The chemical problem at this site is to cover exposed hydrophobic side chains while accommodating the polar and charged groups around them. The target is a bacterial phosphopantetheine-binding protein, possibly a single domain of it, and the binder is a 79-residue minibinder. All structures and outcomes here are computed, and none comes from measurement.

Target sequence: AGGHEHPRNDRDARILAALQSILDAEQISIDDDFFGIGGDSLTAVHLANSLRREMSIEIAIRDVFGHPTVRRLSDHVADRVGTDIDEGEI

Starting binder: SDRDALRAMLRRLRRARRNGPDMAEVRRLLDKAKKAIDRYDDDEWWAKRLFRDVRENIDRMPPREVVEFMIVTIEEVLA

Backbone model:
Amino acid sequence: AGGHEHPRNDRDARILAALQSILDAEQISIDDDFFGIGGDSLTAVHLANSLRREMSIEIAIRDVFGHPTVRRLSDHVADRVGTDIDEGEI
Amino acid sequence: SDRDALRAMLRRLRRARRNGPDMAEVRRLLDKAKKAIDRYDDDEWWAKRLFRDVRENIDRMPPREVVEFMIVTIEEVLA
């Protein structure tokens, strides 16, 4: 379909797979808005829980609402990991 | 304060979780929690949306699950 964007990396692919499972959807672009393709607030909770459990990433439910595409959520996750590393010092 | 009201609501919800709530109690708690969230912070629109979606789906949800969603939401708002 018009403007279908594929996963750019493993993080995109894993978040996409979690979202596909929750929505039972076949085709999702990494630029599709979760709420525009059939998701609701309960979807956001389930996605956040899946990311915490399966990817061991601490992410808030509000972050899913604020970054409602695979691309944006994946980029937000990457930025948080980098920030956590920067706080560590030897 | 509005933050204290959310903390009080959280204590009520945790007590209900421990005691095994029925749906009548859950509906009353949801209405009270929504009022507390609506007053607390306009920037927490996602919490307002989540409570609305829970309310719309409440008849298909076990009472304990509804309480858990409310607890998680308020914990996130207060974090």
């Amino acid at each position: 379909a018009g403007g279908h964007e594929h996963p750019r990396n493993d993080r995109d692919a894993r978040i996409l797979a979690a979202l596909q499972s929750i929505l039972d959807a076949e085709q999702i672009s990494i630029d599709d808005d979760f709420f525009g393709i059939g998701g609701d607030s309960l979807t956001a909770v389930h996605l956040a829980n899946s990311l915490r459990r399966e990817m061991s990433i601490e992410i808030a439910i509000r972050d899913v609402f604020g970054h409602p595409t695979v691309r944006r959520l994946s980029d937000h996750v990457a930025d948080r990991v980098g920030t956590d590393i920067d706080e560590g010092e030897i | 304060s509005d933050r204290d009201a959310l903390r009080a609501m959280l204590r009520r919800l945790r007590r209900a979780r421990r005691n095994g709530p029925d749906m009548a109690e859950v509906r009353r708690l949801l209405d009270k929690a929504k009022k507390a969230i609506d007053r607390y912070d306009d920037d927490e629109w996602w919490a307002k949306r989540l409570f609305r979606d829970v309310r719309e789906n409440i008849d298909r949800m076990p009472p304990r699950e509804v309480v858990e969603f409310m607890i998680v939401t308020i914990e996130e708002v207060l974090a």

The target presents nonpolar Leu42, Val45, Ile61 and Phe65 alongside polar Ser41, His46 and Asn49, acidic Asp40, and basic Arg52 and Arg62. The binder meets them mainly with helices 3 and 4. Every change is to the binder, and each candidate is built on and compared with the best design so far, initially the starting one.

Is binding to the target preserved in the W45Q variant?

Prediction: Yes, essentially preserved. Trp45, in binder helix 3, rests against the target's Phe65, whereas glutamine finds no lasting partner. Binder Glu76 meanwhile gains a salt bridge to target Arg62. The aromatic contact seems dispensable, but the starting design stays.

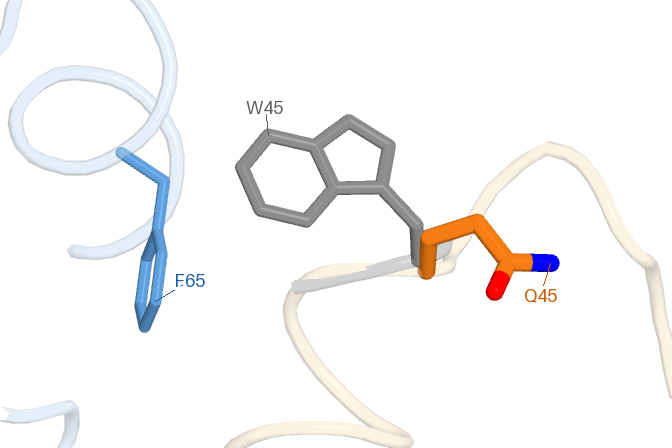
W45Q near target Phe65, with the old side chain gray, the new one orange and target residues blue. Each close-up shows one of several predicted models, with close polar atoms joined by dashes; the text goes by what most predictions agree on, which may be fewer bonds.

Would W46Y+R49W be considered affinity-maturing?

Prediction: No, it erodes affinity severely. In helix 3, Trp46 covers target Ile61, Arg62 and Phe65, while Arg49 lies against target Phe35 and Phe65. With both replaced, the binder cannot be placed reliably, so there are no new contacts to explain the loss.

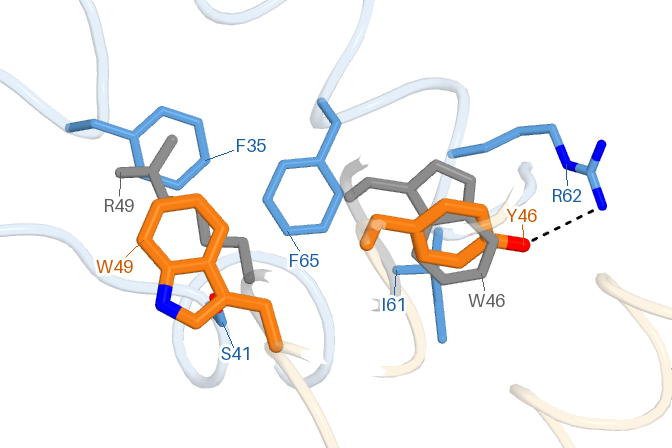
W46Y+R49W with target Phe35, Ser41, Ile61, Arg62 and Phe65.

Is L50V harmful or helpful?

Prediction: Helpful, apparently. Leu50, in helix 3, contacts target Ser41 and Val45, while the shorter valine meets Val45 and Phe65. Elsewhere, binder Arg49 gains a backbone hydrogen bond to Ser41, Asp53 reaches target Leu42, and Glu76 bonds to the target backbone at Arg62. The smaller side chain may let the helix settle more snugly. L50V is carried forward.

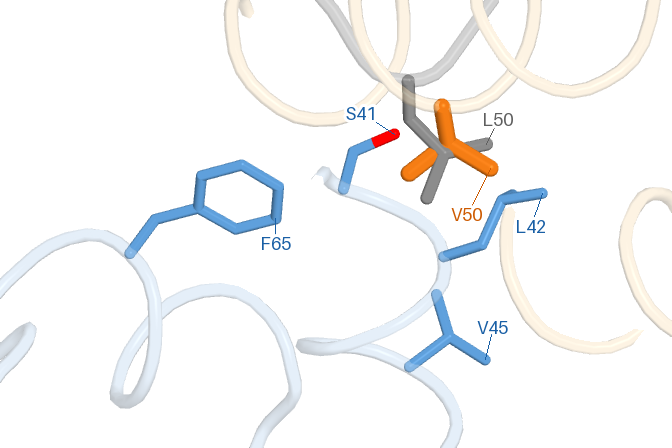
L50V with target Ser41, Leu42, Val45 and Phe65.

Would the W45Y variant bind more weakly than the best design so far, or more strongly?

Prediction: Probably neither; roughly equal. Tyrosine only grazes target Phe65, where tryptophan makes fuller contact. As with glutamine, the result suggests that little depends on this position.

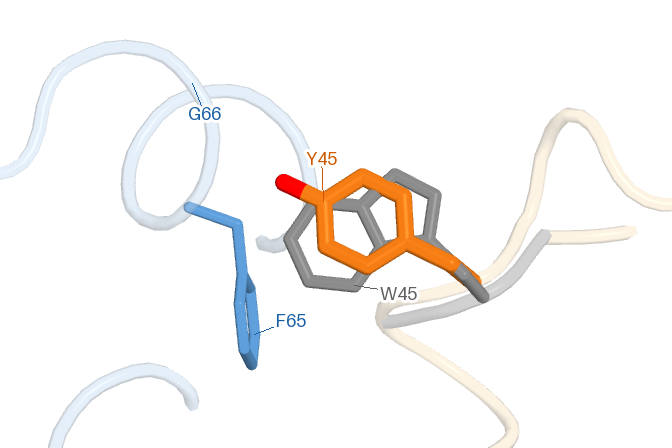
W45Y beside target Phe65 and Gly66.

Hypothetically, would W46Q+F69Y make binding worse or better?

Prediction: Worse. Gln46 keeps target Phe65 but loses Ile61 and Arg62. In helix 4, Phe69 spans target Leu42, Val45 and His46, and tyrosine retains only the first two. Reduced coverage is a plausible cause, though either change could be responsible.

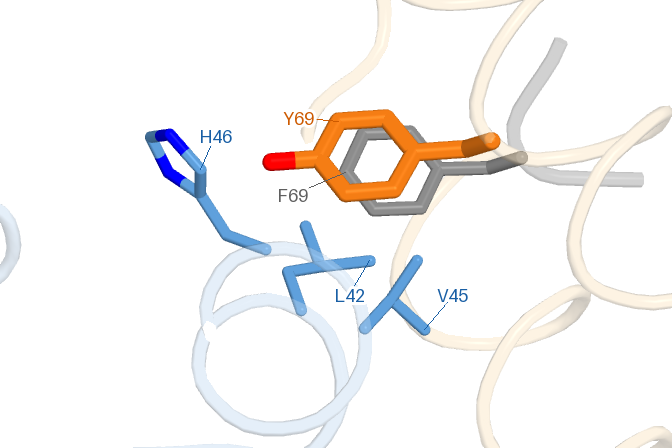
F69Y with target Leu42, Val45 and His46.

Does the R49V variant preserve binding?

Prediction: Yes, essentially. Valine gives up arginine's contact with target Phe65 but keeps the hydrogen bond to target Ser41. That bond uses the binder's backbone, which may explain why the side chain is replaceable. Arg49 stays.

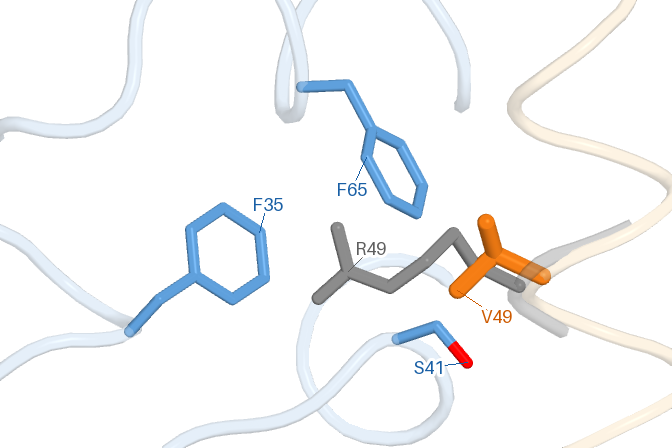
R49V with target Phe35, Ser41 and Phe65.

Would E65N+F69H count as affinity-maturing?

Prediction: No, it erodes affinity. Binder Glu65, in helix 4, brushes target His46, a contact asparagine loses. His69 keeps all three of phenylalanine's partners and adds a hydrogen bond to His46. A polar ring may suit target Leu42 and Val45 poorly, but the two changes are not separated.

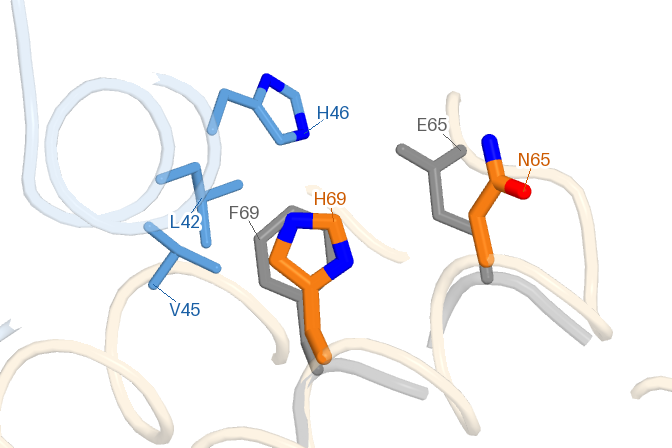
E65N+F69H with target Leu42, Val45 and His46.

Is E76K harmful or helpful?

Prediction: Very harmful, apparently. Glu76, in helix 4, lies against target Ala60, Ile61 and Arg62, hydrogen-bonds to the backbone of the last two and forms a salt bridge with Arg62. With lysine, no dependable binding arrangement emerges. A positive charge is probably unwelcome near target Arg52 and Arg62.

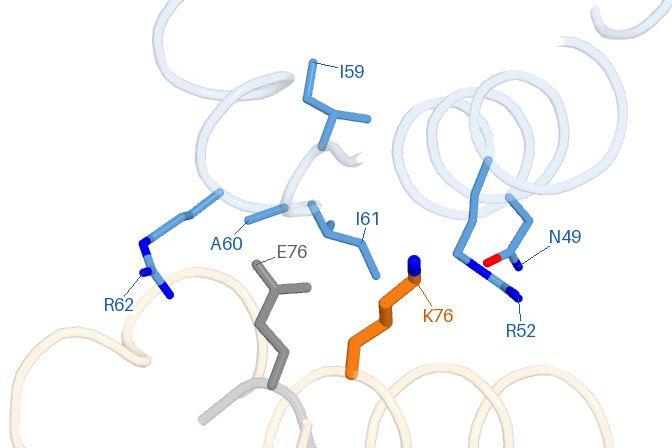
E76K with target Asn49, Arg52, Ala60, Ile61 and Arg62.

Would the D53R+E76Q variant bind more weakly or more strongly?

Prediction: Much more weakly, most likely. In helix 3, Arg53 replaces a close approach of like charges with a salt bridge to target Asp40, but forfeits aspartate's hydrogen bonds to target Ser41. Gln76 keeps some hydrogen bonding but loses the salt bridge to target Arg62. Either loss, or both, could outweigh the new charge pair.

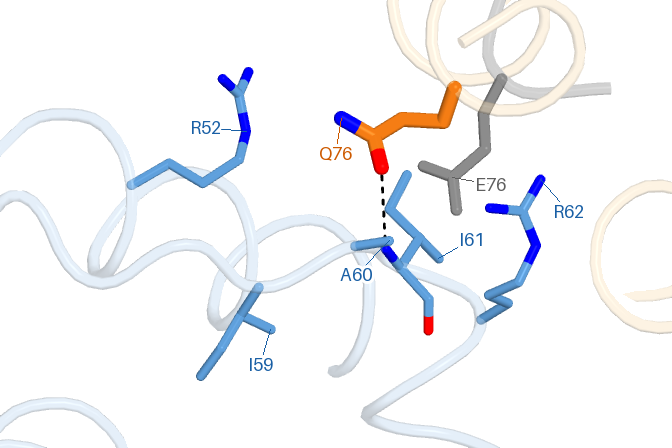
E76Q with target Arg52, Ile59, Ala60, Ile61 and Arg62.

Hypothetically, would V50T+N57D make this a worse binder or a better one?

Prediction: Far worse. Threonine resembles valine in shape but carries a hydroxyl; it loses target Val45 and only skims Ser41 and Phe65. Further along helix 3, Asn57 lightly contacts target Asp40 and Leu42, and aspartate puts a negative charge beside Asp40. Binder Arg49 also loses its bond to Ser41, and Asp53 leaves Leu42. Poorer packing and repulsion may both contribute.

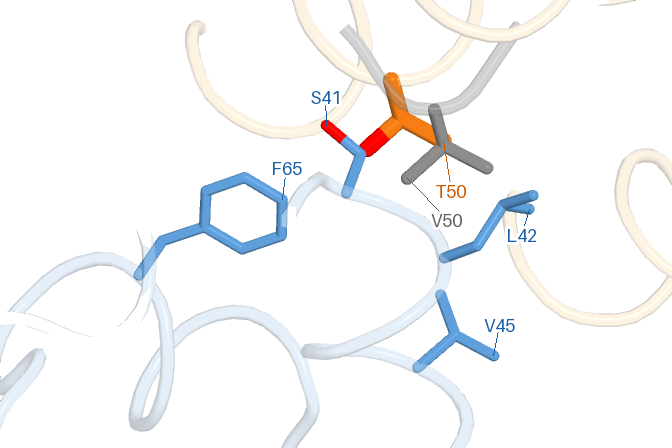
V50T with target Ser41, Leu42, Val45 and Phe65.

Is binding preserved in the M61S+F69K variant?

Prediction: No, it's greatly reduced. Met61, in a binder loop, has a glancing contact with target Leu42 that serine lacks. Lys69 loses target Val45 and hardly reaches Leu42 or His46. Leaving this nonpolar patch uncovered is a likely cost, although lysine is not tested alone.

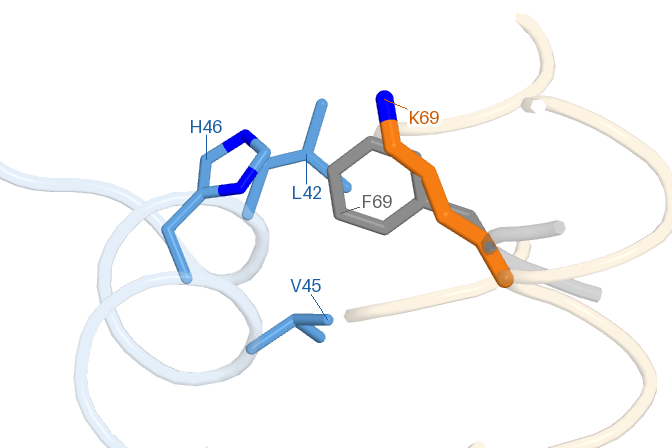
F69K with target Leu42, Val45 and His46.

Would V72S+E76D be considered affinity-maturing?

Prediction: Yes, it matures affinity. Val72, in helix 4, makes only marginal contact with target Val45 and Ile61, whereas serine hydrogen-bonds to target Asn49. The shorter Asp76 moves the salt bridge from target Arg62 to Arg52, while keeping contact with Ala60 and Ile61 and hydrogen bonds to Ile61 and Arg62. The pair appears to match this polar edge better, though neither change can be credited alone. Both are carried forward.

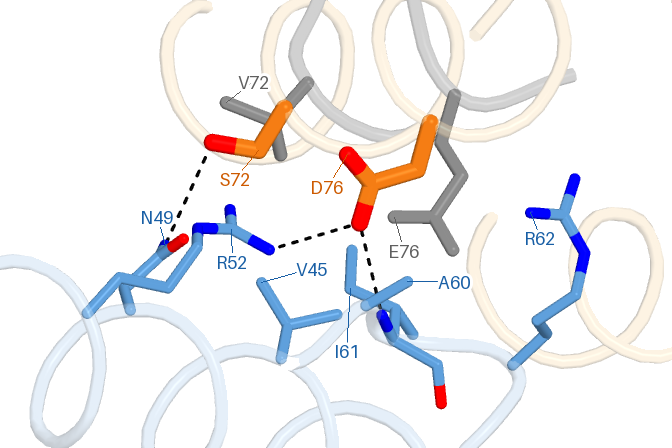
V72S+E76D with target Val45, Asn49, Arg52, Ala60, Ile61 and Arg62.

Is E44R harmful or helpful?

Prediction: Very harmful, apparently. Glu44, in the binder loop before helix 3, forms a salt bridge with target Arg62, and arginine makes no persistent contact. The reversal removes an attraction and may add repulsion.

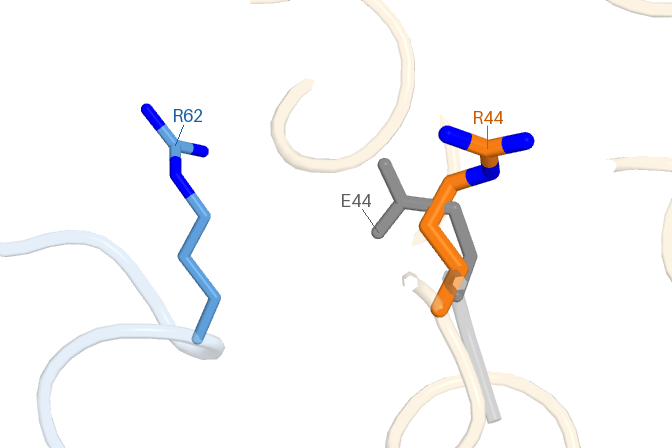
E44R near target Arg62.

Would the W45Y+E56R variant bind more weakly or more strongly?

Prediction: Probably neither; roughly equal. By now Trp45 has no stable contact, and tyrosine merely brushes target Phe65. Binder position 56, also in helix 3, stays clear of the target with either charge, which probably explains why this reversal is tolerated.

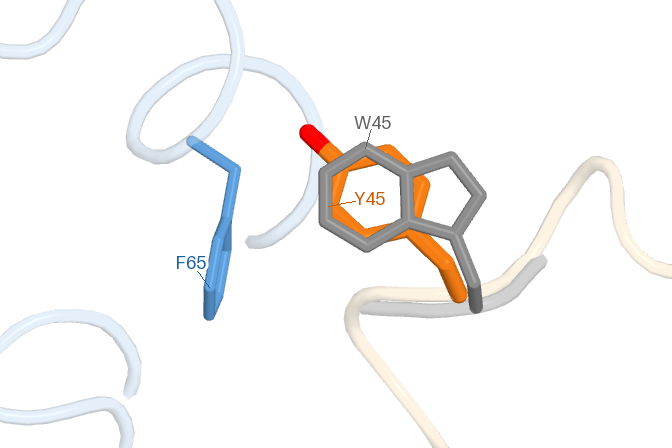
W45Y near target Phe65.

Hypothetically, would F69M make binding worse or better?

Prediction: Neither better nor worse. Methionine covers target Leu42, Val45 and His46 as phenylalanine does. This suggests that the position needs nonpolar bulk, with or without a ring. Phe69 stays.

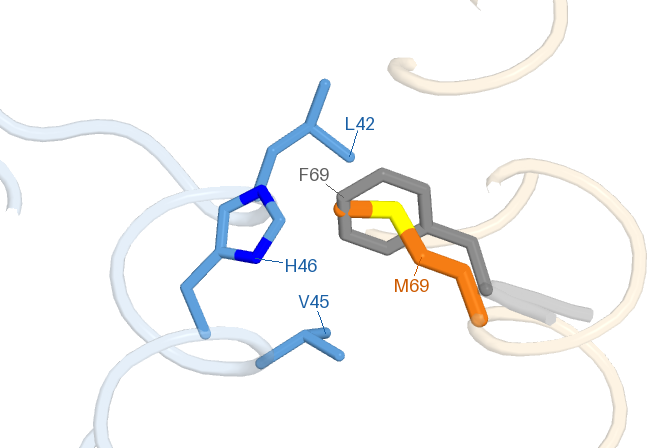
F69M with target Leu42, Val45 and His46.

Does the E44R+V50L variant preserve binding?

Prediction: No, it's sharply reduced. Arg44 again lacks the salt bridge to target Arg62. Leu50 trades target Phe65 for Ser41, while binder Arg49 loses its bond to Ser41 and Asp53 loses target Leu42. E44R alone already causes a large drop, so leucine's share is unclear.

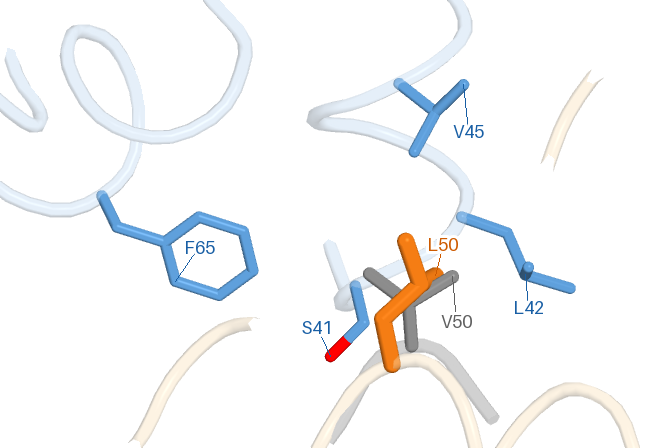
V50L with target Ser41, Leu42, Val45 and Phe65.

Would M23P+V54I count as affinity-maturing?

Prediction: No, affinity stays flat. Binder position 23, in helix 2, makes no regular target contact as methionine or proline. In helix 3, Ile54 just grazes target Leu42, as valine does, so its extra carbon seems to add little.

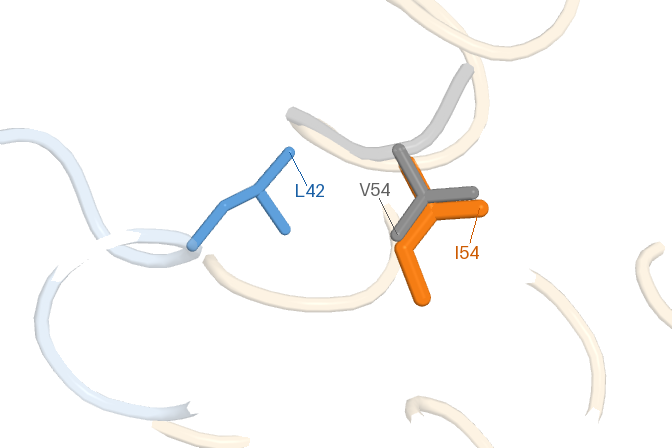
V54I beside target Leu42.

The best design overall carries L50V+V72S+E76D. It is predicted to bind far better than the starting design, with a confidently modelled interface.

Final binder: SDRDALRAMLRRLRRARRNGPDMAEVRRLLDKAKKAIDRYDDDEWWAKRVFRDVRENIDRMPPREVVEFMISTIEDVLA

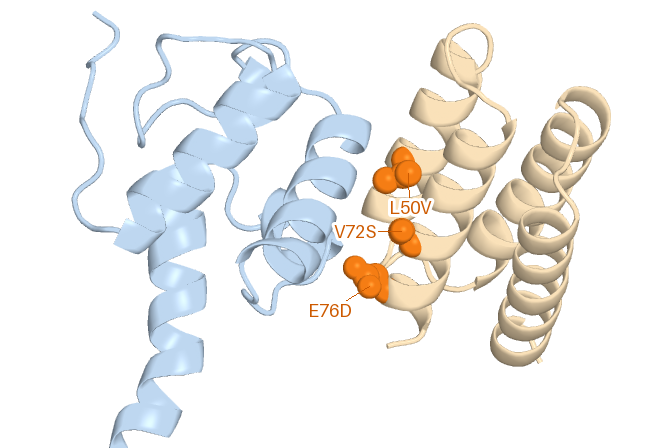
The final complex, with the target pale blue, the binder pale orange and side chains that differ from the start as orange spheres.

The predictions favor a nonpolar center on the binder: compact valine at 50 against target Val45 and Phe65, and phenylalanine or methionine at 69 over target Leu42, Val45 and His46. Trp46 supplies broad coverage of target Ile61, Arg62 and Phe65, though it is only ever replaced alongside another change.

Around that center, they favor acidic residues facing the target's arginines, with Glu44 at Arg62 and Asp76 at Arg52. Small polar side chains complete the edge, with binder Ser72 bonding to target Asn49 and binder Asp53 to target Ser41. Binder positions 45, 49, 54 and 56 tolerate the substitutions tried.

Positive charge at 44 or 76 is the clearest thing to avoid. On the weaker evidence of paired changes, the predictions also disfavor polar residues at 50 or 69, smaller ones at 46, arginine at 53, and an acid at 57 beside the target's Asp40.